Target, the TACK group nucleoside-triphosphatase ENH03_00725: MEQTKDNKRHVFLTGPPRIGKTTVILKVIGRLRLKGVKIGGMISREILEEGRRVGFKIIDLKANREGILAHVKQKSGPRVGKYRVCLKDLDEIGARAILEACREASLIVIDEVGPMELYSREFKKAVSEALDSGKIVLGTIHYRARTAFTNSIRGRGDVDLIEVTYENRDRLPERITREILERINEAGGG

Starting antibody Fv, with heavy (HC) and light (LC) chains each numbered sequentially: VH: DVKLQESGGGSVKLGGSLKLSCVVSGFTFSNFFMSWVRQTPEKRLELVAVIDNKGTKTYYPDNVKGRFTISRDNAENTLYLQMSSLKSEDTALYYCARQAGYLVIFAYWGQGTSVTVSS VL: DIQLTQSPASLAVSLGQRATISCRASQSNSESVSKNIHWYQHKPGQPPKLLIKYVSQLQSGVPARFSGSGSGTDFTLNIHPVEEEDTATYYCQHSRRYPATFGGGTKLEIK

All structures and binding outcomes were predicted from modelled interfaces, and none was measured.

Introducing HC D52I and K57I into the starting design sharply lowered its predicted affinity. In CDR-H2, Asp52 had grazed target Met1 and Ala187, and Lys57 had hydrogen-bonded to the target Glu186 backbone. Isoleucine side chains cannot form such bonds, but the mutant had no reliable pose in which to confirm a cause.

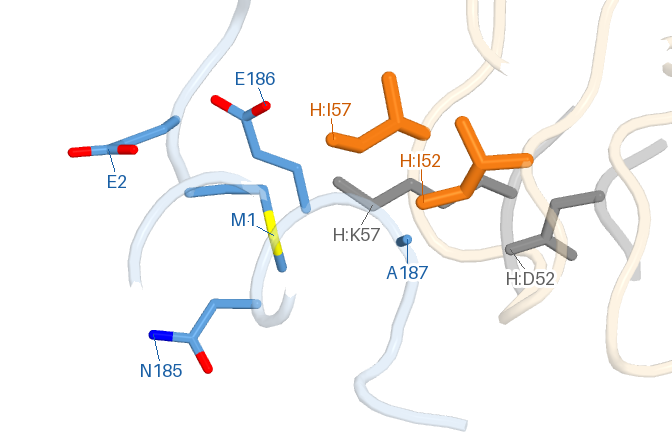
HC D52I and K57I near target Met1, Glu186 and Ala187, with old side chains gray, new ones orange and target residues blue. Here and below, any dashes link polar atoms that lie close in one sampled model; the text counts only contacts that most of the models share.

Applied to the same baseline, LC N36S and R97L were predicted to be detrimental. Asn36 (CDR-L1) had only brushed target Asn7 and Gly157. Arg97 (CDR-L3) had bonded to target Gln3 through its backbone, which leucine retains, so the old contacts did not explain the loss. The mutant's placement was uncertain.

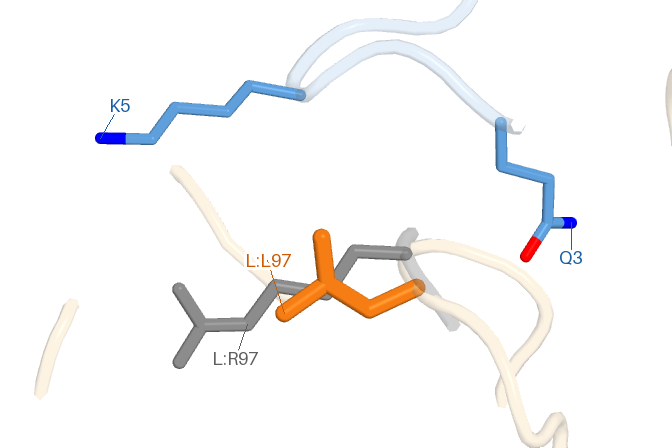
LC R97L near target Gln3 and Lys5.

LC N36D with R96F amounted to a large predicted downgrade. Arg96 (CDR-L3) had hydrogen-bonded to the target Lys5 backbone, which a phenyl ring cannot do, while Asp36 added negative charge. Without a dependable pose, neither effect could be established.

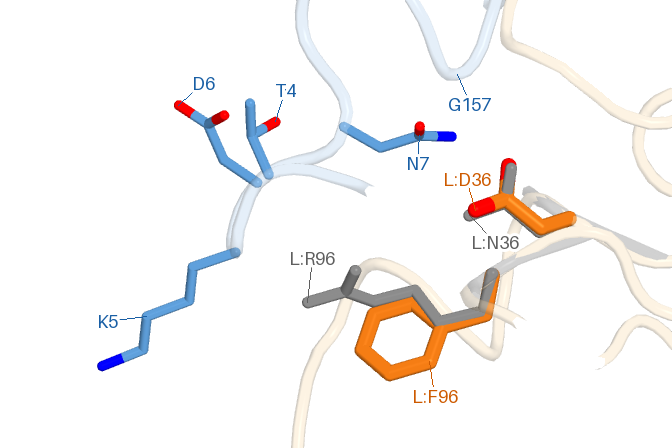
LC R96F and N36D, laid onto the earlier pose, near target Lys5, Asn7 and Gly157.

Introducing HC Y102F and LC Q57N raised the predicted affinity, and this mutant became the baseline. HC Tyr102 (CDR-H3) had lain against target Arg9 and Ala187 and bonded to the backbone of Glu186 and Ala187. Phe102 kept both packing partners and added target Gly134, Lys135 and Ile136, suggesting that removing the hydroxyl let the ring settle more fully. LC Asn57 (CDR-L2) had less contact with target Ser152 than glutamine had.

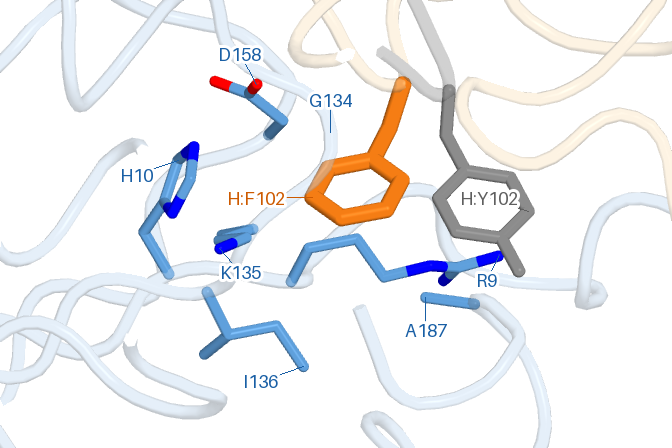
HC Y102F among target Arg9, Gly134, Lys135, Ile136 and Ala187.

HC D52N and LC N36F were predicted to be beneficial, and both were carried forward. LC Phe36 packed against target Asn7 and Gly157, which asparagine had merely skimmed; a flat ring may suit the exposed backbone of a glycine. HC Asn52 remained marginal, near target Met1. Elsewhere, LC Lys53 gained a salt bridge to target Asp132, while HC Asn31 lost its backbone bond to target Gly134.

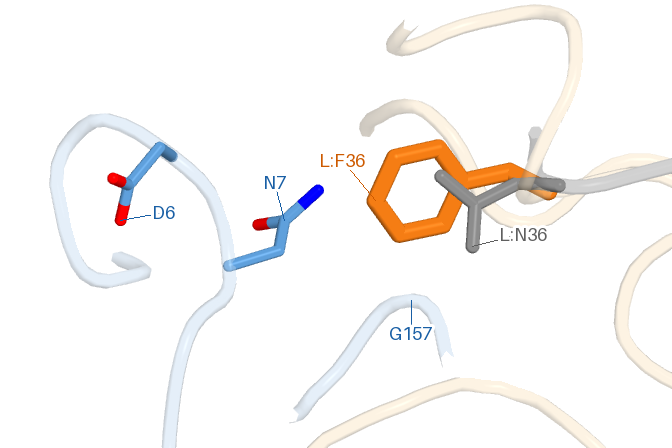
LC N36F beside target Asn7 and Gly157.

HC N53R with K54D represented a large predicted upgrade and gave the next baseline. These CDR-H2 positions had contacted target Gly188 and Gly189. Arg53 now lay along target Gly134, Lys135, Ala187 and Gly188 and formed a backbone bond with Ala187, while Asp54 retained contact with Gly188. HC Asn52 gained a bond to the target Glu186 backbone, and HC Asn31 regained target Gly134. Arginine's reach plausibly outweighed the like charge of Lys135, although neither edit was tested alone.

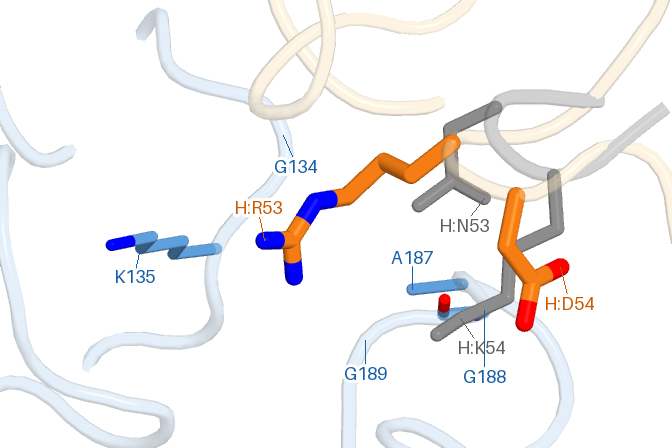
HC N53R and K54D near target Gly134, Lys135 and Ala187 to Gly189.

Introducing HC N52L and R53N greatly reduced the predicted affinity. Leu52 rested on target Met1, giving up the Glu186 bond and Ala187 packing, and the shorter Asn53 scarcely reached target Gly134. CDR-H2 appeared to have lost much of its hold on the target's C-terminus.

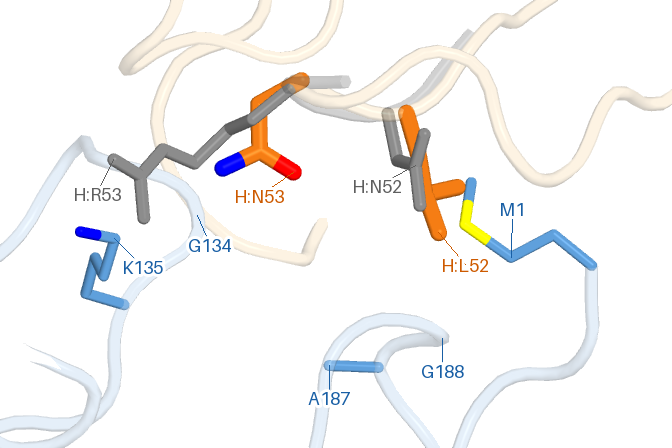
HC R53N and N52L, with the old binder laid onto the new pose, near target Met1, Gly134 and Ala187.

Applied to the baseline, HC Y59F and L103A were predicted to weaken binding. Phe59 (CDR-H2) made fuller contact with target Met1 than tyrosine had. However, Leu103 (CDR-H3) had covered target Asn7 and Asp158, whereas alanine only grazed Asp158, and HC Asn31 lost two hydrogen bonds. Lost bulk at position 103 was the likelier cause.

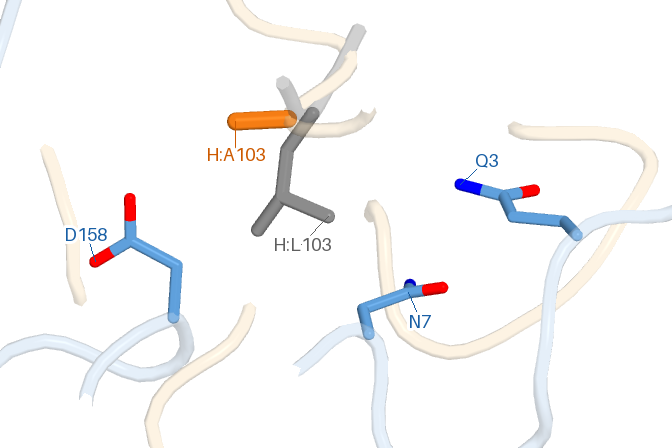
HC L103A near target Asn7 and Asp158.

HC N31D with F102G constituted a major predicted downgrade. Asn31 (CDR-H1) had bonded to the backbone of target Cys102 and Gly134, and Phe102 had nestled among target Arg9, His10, Gly134 to Ile136 and Ala187. Glycine presumably left that site empty, although no trustworthy pose was obtained.

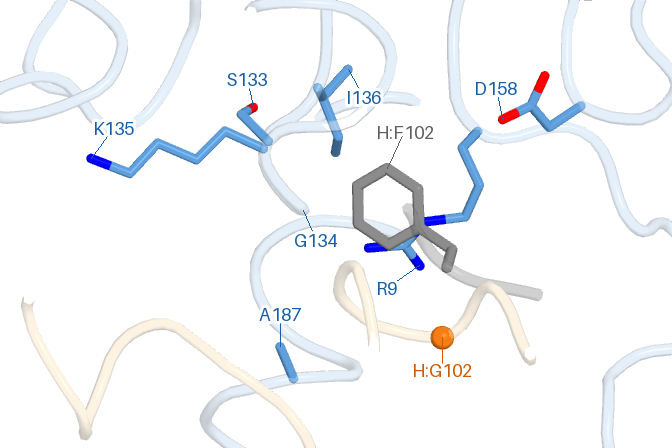
HC F102G near target Arg9, Gly134, Lys135 and Ile136.

Introducing LC S32N and V33L increased the predicted affinity, and both edits joined the baseline. Neither CDR-L1 position touched the target consistently, before or after. HC Leu103 gained packing with target Gly157, so an indirect effect was possible, but the contacts offered no clear explanation.

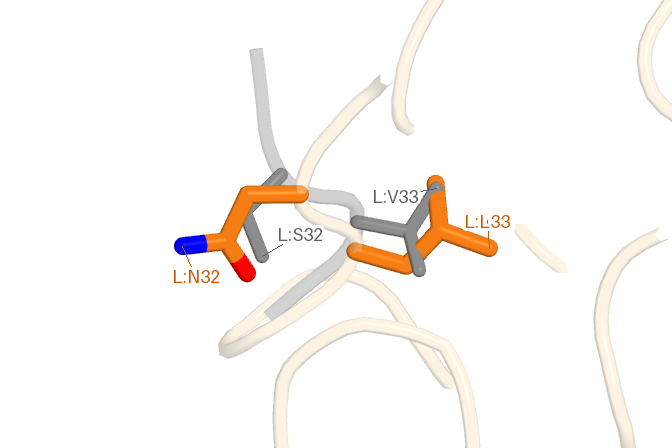
LC S32N and V33L, with no target residue close enough to be drawn.

HC Q99V and LC K35R were predicted to be detrimental. HC Val99 (CDR-H3) lost glutamine's faint contact with target Asp132. LC Lys35 (CDR-L1) had bonded to the target Arg154 backbone and packed along Gly155 to Gly157. Arginine bonded to target Arg156 and Gly157 instead and came close to Lys8, where charge repulsion may have contributed.

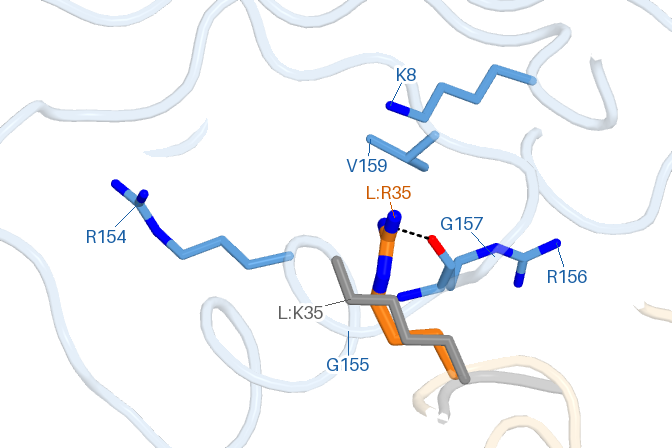
LC K35R near target Lys8 and Arg154 to Gly157.

HC N31D with R53N was a large downgrade in predicted binding. Asp31 formed a salt bridge to target Lys135 but lost asparagine's bonds to the Cys102 and Gly134 backbone. Asn53 kept only a trace of arginine's contacts, at target Ala187. One charge pair apparently could not replace this network.

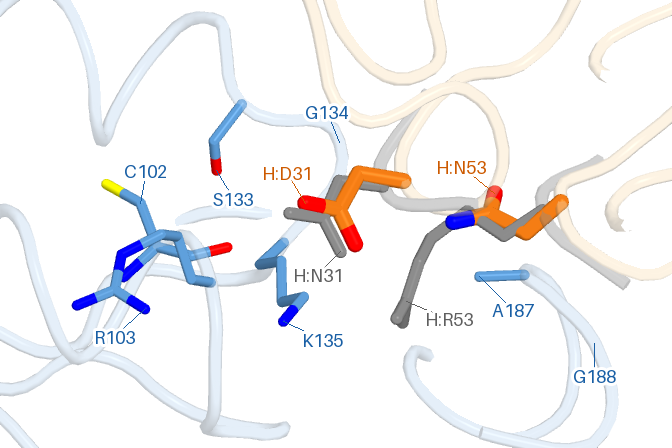
HC N31D and R53N near target Cys102, Gly134, Lys135 and Ala187.

Introducing HC F102H and LC Y54K lowered the predicted affinity substantially. LC Tyr54 (CDR-L2) had bonded to target Arg156 and Asp158 and packed against Arg156 and Gly157. Lysine there might be repelled by Arg156, and histidine is more polar than the HC Phe102 it replaced. Both explanations remained tentative because the pose was unresolved.

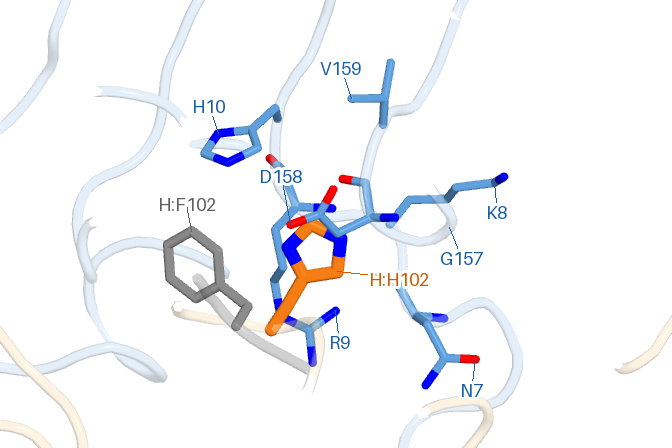
HC F102H, laid onto the earlier pose, near target Arg9, His10 and Asp158.

Applied to the baseline, the reversions HC F102Y and LC F36N were predicted to be strongly detrimental. HC Tyr102 bonded to the target Asn7 backbone and kept Arg9, but left His10 and Gly134 to Ile136. LC Asn36 kept target Asn7 but lost Gly157. This again suggested a preference for nonpolar rings, without separating the two positions.

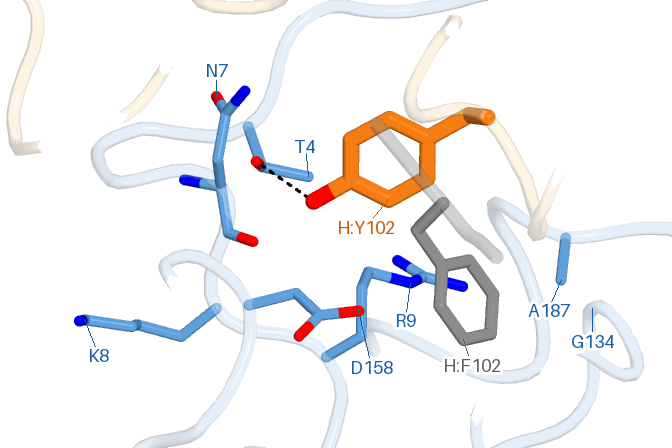
HC F102Y near target Asn7, Arg9 and Gly134.

HC N31D with D54K amounted to a steep predicted downgrade. Asp31 only skirted target Cys102, Gly134 and Lys135, to which asparagine had bonded, perhaps because a carboxylate cannot donate hydrogen bonds. Lys54 packed against target Gly188 and Gly189 but lost aspartate's bond to the Gly189 backbone.

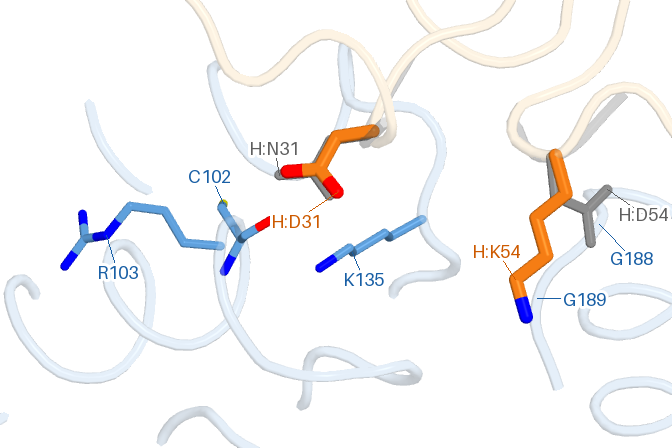
HC N31D and D54K near target Cys102, Lys135, Gly188 and Gly189.

Introducing HC N52R and L103A markedly decreased the predicted affinity. Arg52 preserved asparagine's contacts with target Glu186 and Ala187 and added Asn185 and Gly188. Ala103, however, lost leucine's packing on target Asn7, Gly157 and Asp158, and HC Asn31 lost two bonds. As before, the missing leucine bulk was a plausible cause.

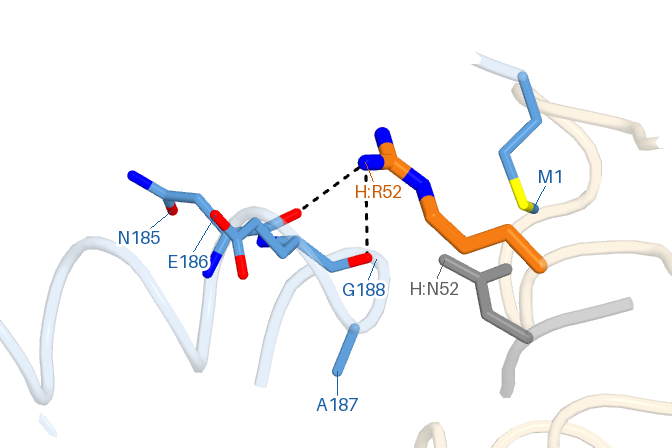
HC N52R near target Asn185 to Gly188.

HC N52L and R53Q were predicted to be highly detrimental. Leu52 again exchanged target Glu186 and Ala187 for Met1. Gln53 bonded to the target Ser133 backbone in place of arginine's many contacts, and HC Asn31 traded its three bonds for one to target Glu129. Glutamine, like asparagine, seemed unable to bridge the Gly134 loop and the target's C-terminus.

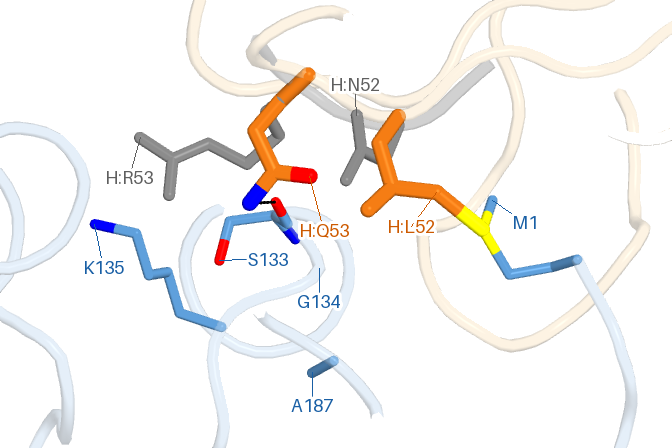
HC R53Q and N52L, with the old binder laid onto the new pose, near target Met1, Ser133, Gly134 and Ala187.

The best design carried HC D52N, N53R, K54D and Y102F with LC S32N, V33L, N36F and Q57N. It had a confidently modelled interface and was predicted to bind far better than the starting design.

Final sequence: VH: DVKLQESGGGSVKLGGSLKLSCVVSGFTFSNFFMSWVRQTPEKRLELVAVINRDGTKTYYPDNVKGRFTISRDNAENTLYLQMSSLKSEDTALYYCARQAGFLVIFAYWGQGTSVTVSS VL: DIQLTQSPASLAVSLGQRATISCRASQSNSENLSKFIHWYQHKPGQPPKLLIKYVSNLQSGVPARFSGSGSGTDFTLNIHPVEEEDTATYYCQHSRRYPATFGGGTKLEIK

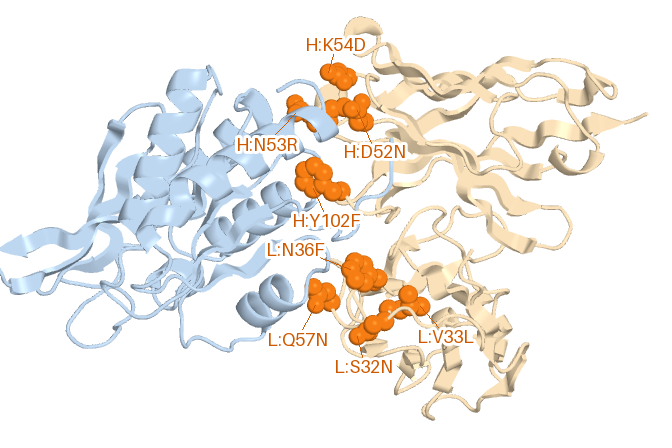
The final complex, with the target pale blue, the binder pale orange and side chains that differ from the start as orange spheres.

Because edits came in pairs, individual preferences remained inferences. The predictions favored a nonpolar ring at HC 102 against target Arg9, His10 and Gly134 to Ile136, beside a bulky aliphatic residue at HC 103 over target Asn7, Gly157 and Asp158. Along the target's C-terminal backbone they favored a hydrogen-bonding asparagine at HC 52, a long arginine at HC 53 reaching to target Lys135, and aspartate at HC 54, with a neutral amide at HC 31 for target Cys102, Gly134 and Lys135. Around the target's Arg154 to Asp158 segment they favored LC Lys35 and aromatic rings at LC 36 and 54. They disfavored mutants with small side chains at HC 102 or 103, polar rings at HC 102, aliphatic residues at HC 52, amides at HC 53, aspartate at HC 31, or nonpolar replacements for LC Arg96 or Arg97.